The target is a limonene-1,2-epoxide hydrolase domain-containing protein from Mycobacteriaceae.

Here is its sequence: MKPIEGIDGIRAIFRAFLDAFSYAKLDVVTLAAEPGLVLAERIDYFTMNDGRKVELPVTGVFVVKNGEITRFTDYFDLADFERQSGFKL

And here is our starting minibinder: MIGLLLGGVVNAKVSSKEEAEEAIKKEFKEVDDDIVVSPDLEGEIPFDDDTSLYVYLVTLEVDGNTFQLLVLVPVEN

Co-folded model of the target and the binder:
């Protein structure tokens, strides 16, 4: 998994949203950091294009070196996402 | 497994909140001029003596649809 940077990275994220979701909201529950590390616990709310609603706890990890984010990883329950969304990842 | 990443990074050399928000808007406007971009600062996290990480909850509005992303921007002190 690689950090998304610049216009091509942002465009890819946005296109994936449009292909999968008609709505996405993030509720940041906890934001914590130490040198070189940022943790963001959130609850993500999606509406799928067929109208299904998904509520998904996600924890994101950002690794920072030399003032730049070098790794970005989301942790979540894959089976729960697939059950709620109808998607297979 | 990471197609669900609702986050991104804007690595621009910026030194203020205003510059960080402008960098975020610029990235999305280059994708589509019609996107309404609303960055809301959720937190400022110290990284070192020279850099803080700004965490933005960015709301995007396109054709009546609403999407949110977390975007991190390193900001020089």
């Amino acid at each position: 998994m690689k950090p998304i940077e610049g216009i091509d990275g942002i465009r890819a994220i946005f296109r994936a949203f449009l292909d999968a979701f008609s709505y996405a909201k993030l509720d940041v529950v906890t934001l914590a950091a130490e040198p070189g590390l940022v943790l963001a616990e959130r609850i993500d709310y999606f509406t799928m294009n067929d109208g299904r609603k998904v509520e998904l706890p996600v924890t994101g990890v950002f690794v920072v070196k030399n003032g730049e984010i070098t790794r970005f990883t989301d942790y979540f329950d894959l089976a729960d996402f697939e059950r709620q969304s109808g998607f297979k990842l | 497994m990471i197609g669900l990443l609702l986050g991104g990074v804007v690595n621009a050399k910026v030194s203020s909140k205003e510059e960080a928000e402008e960098a975020i808007k610029k990235e999305f406007k280059e994708v589509d001029d019609d996107i309404v971009v609303s960055p809301d600062l959720e937190g400022e996290i110290p990284f070192d003596d020279d850099t803080s990480l700004y965490v933005y909850l960015v709301t995007l509005e396109v054709d009546g649809n609403t999407f949110q992303l977390l975007v991190l921007v390193p900001v020089e002190n």

Every structure and outcome we discuss comes from computational prediction, and none has been measured.

Our first candidate changes E to R at position 30, in the binder's helix. Predicted binding against the starting design: equivalent. The glutamate rests against target I7, while the arginine only grazes target R11. Reversing the charge makes little difference, so the start remains our working design.

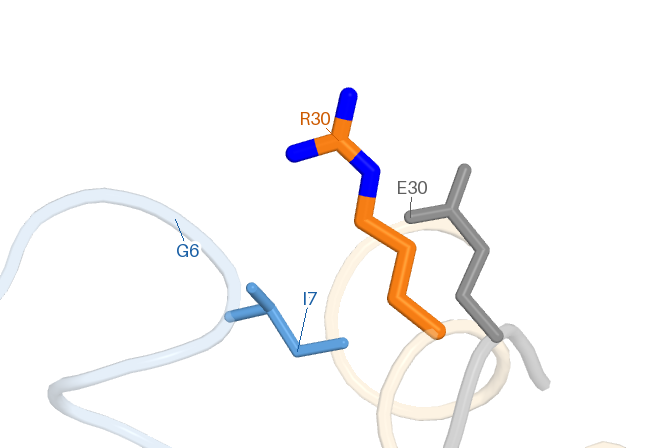
E to R at position 30, with the old side chain in gray, the new one in orange, and target G6 and I7 in blue. The close-ups each come from a single predicted structure, whose polar contacts are dashed; some don't hold up in repeat predictions, and the text doesn't count them.

Suppose the binder acquires I to M at loop position 35 and E to K at position 42, in strand 2. The complex should be about as stable as before. Methionine leans on target F14 as isoleucine does, and the lysine gives up only a faint touch on target V28. We keep neither.

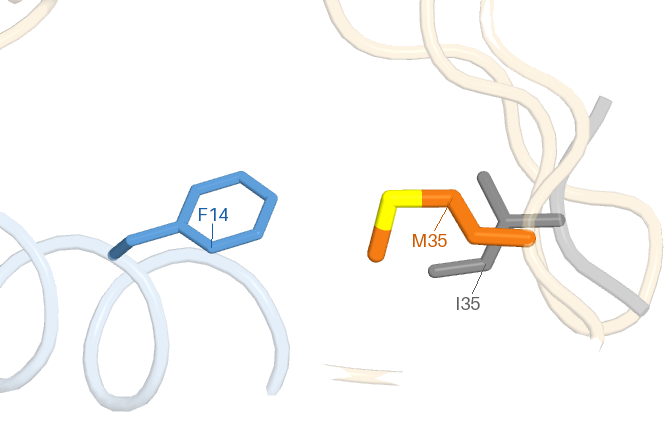
I to M at position 35, beside target F14.

N to K at loop position 11, with L to I at position 60 in strand 3, likely makes the binder neither tighter nor looser. The lysine trades a hydrogen bond to target E5 for a salt bridge to target E68, perhaps an even exchange, and position 60 stays against target F14. The working design stands.

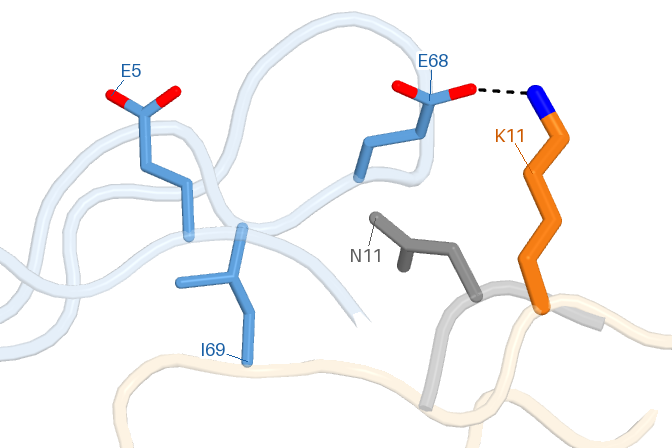
N to K at position 11, with target E5, E68 and I69.

Think of E to V at helix position 27 as neutral for predicted binding. Valine still meets target I10, but loses glutamate's contact with target G6 and its hydrogen bond to the backbone of target I7. Those interactions seem dispensable, though we keep the glutamate.

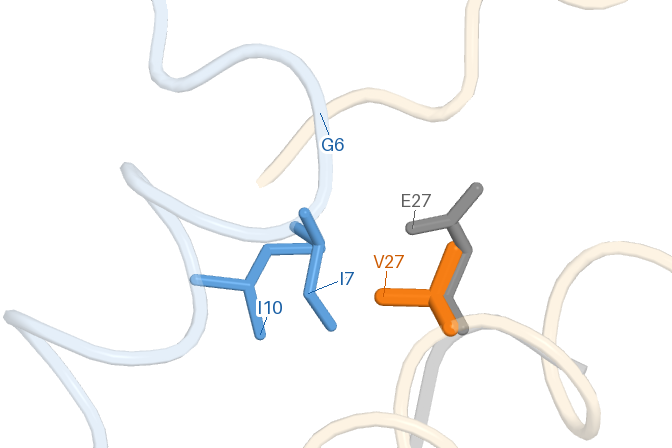
E to V at position 27, with target G6, I7 and I10.

The candidate with I to H at position 35 behaves, in the model, just like the working design. Isoleucine touches target F14, whereas histidine finds no lasting partner, so this loop contact probably contributes little. Isoleucine stays.

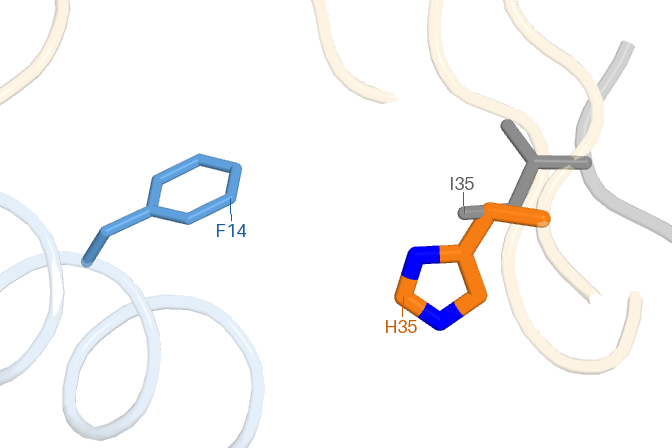
I to H at position 35, near target F14.

Now G to A at position 8, in strand 1. Predicted binding against the working design: equivalent. Glycine brushes target F72, and alanine brushes target I13 as well. The extra methyl group apparently buries too little surface to matter, and we leave it out.

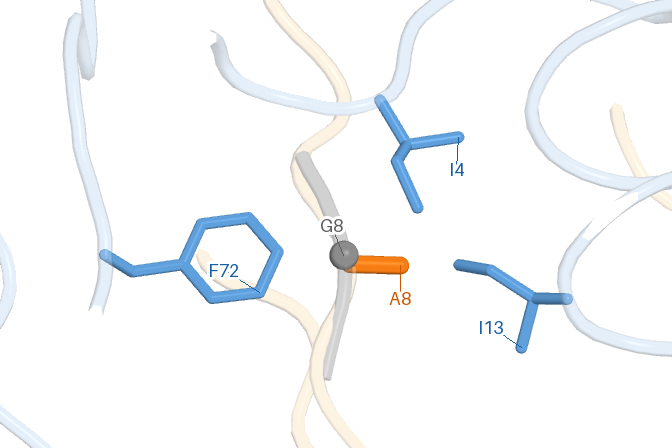
G to A at position 8, with target I4, I13 and F72.

Assuming the binder acquires G to K at position 43, in strand 2, the complex is predicted to be more stable. Glycine hardly reaches target L31, but lysine lies against it. Lysine has a long hydrocarbon stem beneath its charge, and covering the leucine with that stem may explain the gain. This substitution enters the working design.

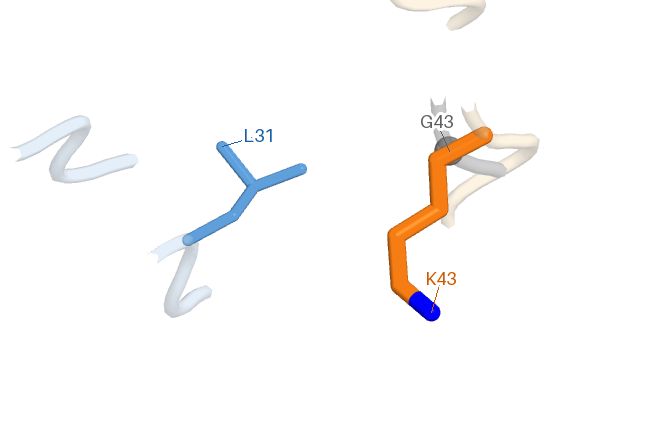
G to K at position 43, beside target L31.

N to K at position 65, in strand 4, is expected to leave binding neither tighter nor looser. Lysine keeps the contact with target S22 and adds a hydrogen bond to the backbone of target L18. Meanwhile binder F67 loses touch with target S22, possibly offsetting that addition. We set this candidate aside.

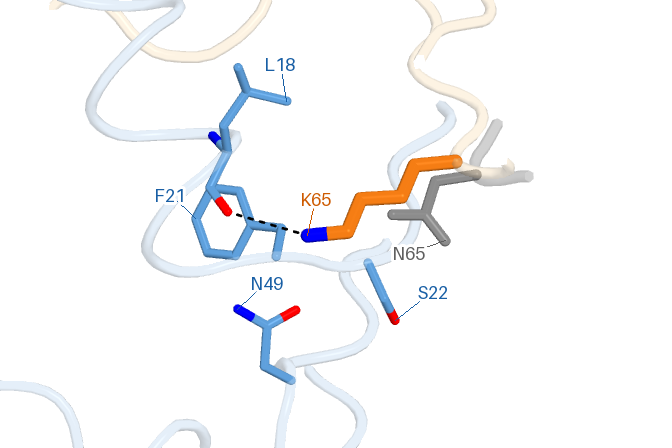
N to K at position 65, with target L18, F21 and S22.

Think of G to I at position 3 plus L to Q at position 6, both in the N-terminal loop, as neutral in the prediction. Isoleucine reaches target F14, where glycine only skims target I13. Glutamine retains leucine's contacts with target A24, D44 and F46 and hydrogen-bonds to the backbone of target K25, but lets go of target F17 and L26. Gains and losses may cancel, and neither substitution is kept.

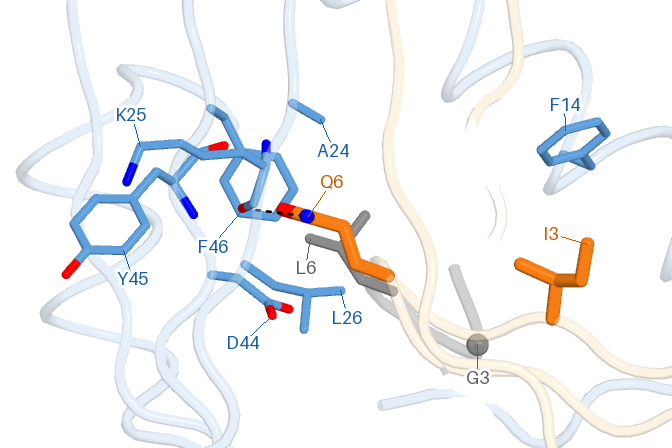
L to Q at position 6 and G to I at position 3, with target F14, A24, K25, D44 and F46.

The next candidate combines L to F at position 4, L to P at position 5, G to A at position 7 and Q to E at position 68. It behaves as an improved binder in the model. Position 4 moves from target G6, I13 and F72 into an aromatic cluster of target F17, F46 and F81, a natural home for a phenyl ring. Proline loses leucine's backbone hydrogen bond to target D74 but nestles against target L56, V58, D74 and F76.

Alanine settles on target F72, and binder L6 gains a backbone hydrogen bond to target D44. In strand 4, position 68 keeps its contacts with target A24, K25 and L26. A better-seated loop is a plausible explanation, though no single substitution can take the credit. All four are carried forward.

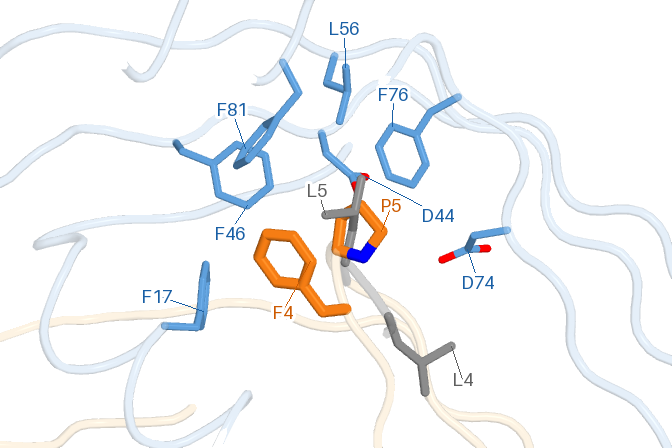
L to P at position 5 and L to F at position 4, with target F17, F46, L56, D74, F76 and F81.

Now take M to L at position 1, L to G at position 6, E to K at position 30 and T to Q at position 66. Predicted binding against the working design: weaker. Binder L6 fits among target F17, A24, K25, L26, D44 and F46, and glycine has no side chain to fill that space. Position 1 also loosens from target I10, and the lysine puts a positive charge near target R11, while position 66 keeps its backbone pairing. The lost leucine is a reasonable suspect, but it isn't tested alone. We discard the set.

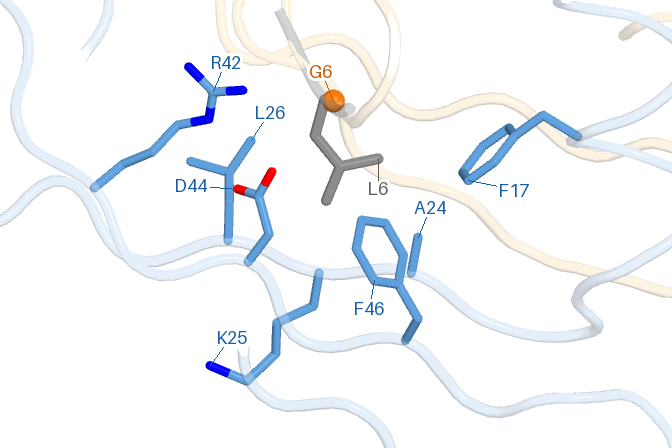
L to G at position 6, among target F17, A24, L26, D44 and F46.

If the binder acquires Y in place of F at position 4, we expect a less stable complex. Phenylalanine sits among target F17, F46 and F81; tyrosine leaves them and only grazes target D74. The sole chemical difference is a hydroxyl group, which suggests that this greasy pocket poorly accommodates a polar tip or its extra length. Phenylalanine stays.

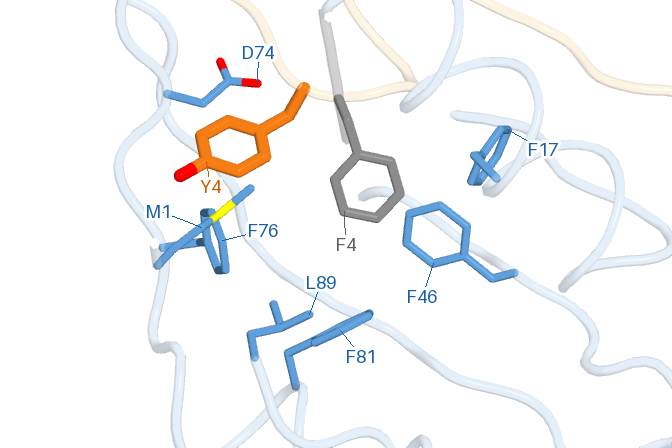
F to Y at position 4, with target F17, F46, D74 and F81.

F to M at position 47, together with N to K at position 65, is predicted to make a tighter binder. In strand 2, phenylalanine meets only target V64, whereas flexible methionine also reaches target G36 and V38. The lysine hydrogen-bonds to the backbone of target L18, D19 and F21, at a helix end where exposed carbonyls suit a positive charge. Binder E30 also gains a salt bridge to target R11. Since this lysine alone is neutral in an earlier candidate, methionine may be the difference, but the surrounding design has changed too. Both join the working design.

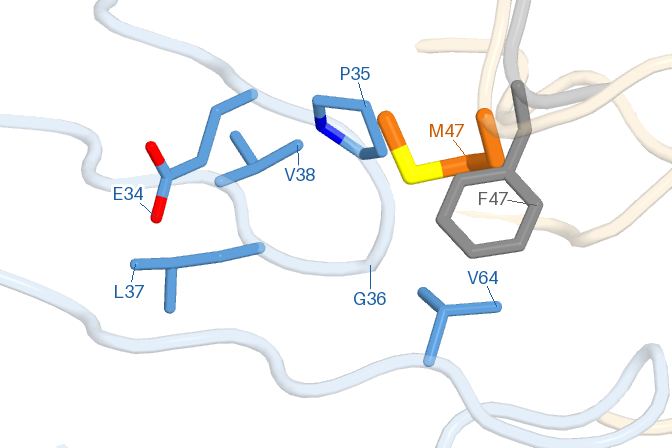
F to M at position 47, with target G36, V38 and V64.

Consider P to I at position 5, K to S at position 13, L to Q at position 57 and F to Y at position 67. Think of this set as a large downgrade to predicted binding. Position 5 abandons target V58, D74 and F76 for target I13 and F72. Serine loses the salt bridge to target E68, and glutamine, in strand 3, loses the hydrophobic contact with target L26. The tyrosine in strand 4 leaves target F17, though it gains other neighbors and a hydrogen bond to the backbone of target F21. Several losses could share the blame, and nothing is kept.

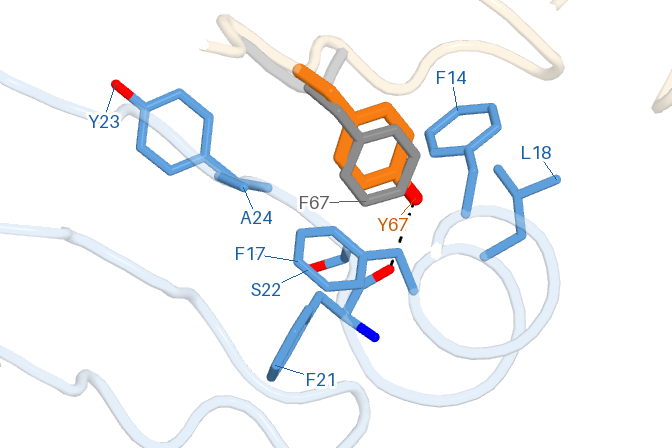
F to Y at position 67, with target F14, F17, L18, F21 and Y23.

Another candidate carries G to V at position 3, E to Y at position 30, L to V at position 53 and T to M at position 66. Its modelled binding matches the working design's. Position 3 picks up target F72, and methionine adds target Y23 while preserving the backbone pairing with target A24. Against that, tyrosine cannot form the salt bridge to target R11, and the shorter side chain at 53 loses target V38 and I69. These effects may balance, and the working design is unchanged.

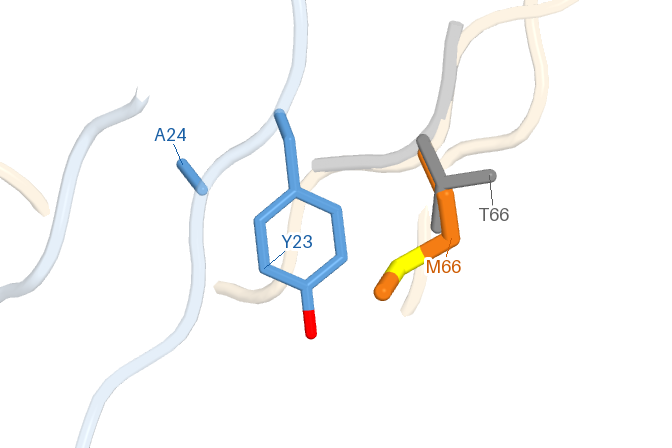
T to M at position 66, beside target Y23 and A24.

Now take I to H at position 2, P to Y at position 5, V to W at position 62 and L to Y at position 72. Predicted binding against the working design: far weaker. Histidine scarcely reaches the target, and the larger rings at 62 and 72 simply retain target L18 and F62, respectively. Tyrosine at 5 leaves proline's site for target I4, E5 and F72, while binder L6 loses target A24 and binder A7 loses target F72. That suggests a displaced loop, although the substitutions aren't separated. We keep none.

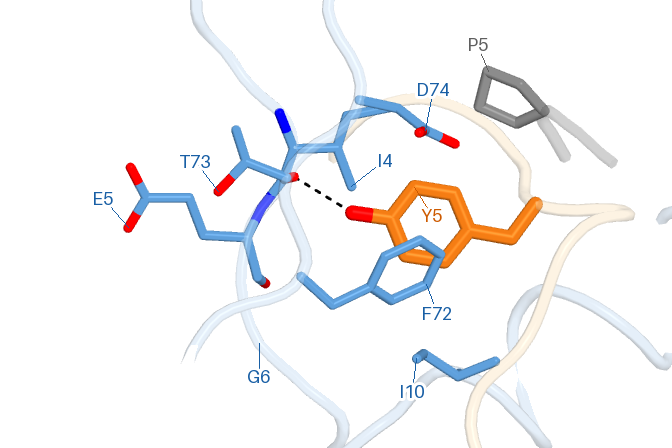
P to Y at position 5, with target I4, E5, F72 and D74.

The best design overall therefore carries L to F at position 4, L to P at 5, G to A at 7, G to K at 43, F to M at 47, N to K at 65 and Q to E at 68. It is predicted to bind far better than the start, with a confidently modelled interface.

Here is its sequence: MIGFPLAGVVNAKVSSKEEAEEAIKKEFKEVDDDIVVSPDLEKEIPMDDDTSLYVYLVTLEVDGKTFELLVLVPVEN

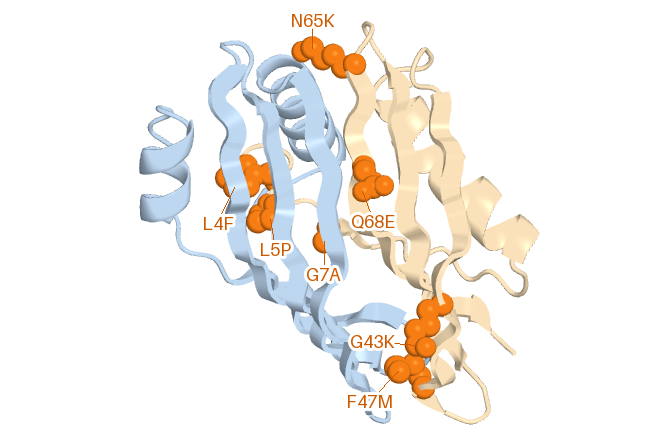
The whole final complex, with the target in pale blue, the binder in pale orange, and side chains that differ from the start as orange spheres.

So what does this target want? The predictions favor a snug, hydrophobic N-terminal segment on the binder: phenylalanine at 4 among target F46, F76 and F81, proline at 5 against target V58 and F76, leucine at 6 between target F17, L26 and F46, and alanine at 7 on target F72. Along strand 2, they favor long, flexible side chains, with lysine at 43 over target L31 and methionine at 47 over target V38 and V64. Of these, only lysine 43 is shown to help as a lone substitution.

In the favored design, binder positions 66 and 68 pair through their backbones with target A24, phenylalanine at 67 covers target F17 and L18, and lysine at 65 caps the neighboring target helix. Binder K13, E30 and D32 supply complementary charges for target E68, R11 and R15, respectively, although position 30 tolerates change, as do 27 and 35.

The predictions argue most directly against tyrosine at position 4. With less certainty, because these substitutions come in groups, they also advise against a bulky replacement for proline 5, glycine at 6, and giving up the charge at 13 or the hydrophobic side chain at 57.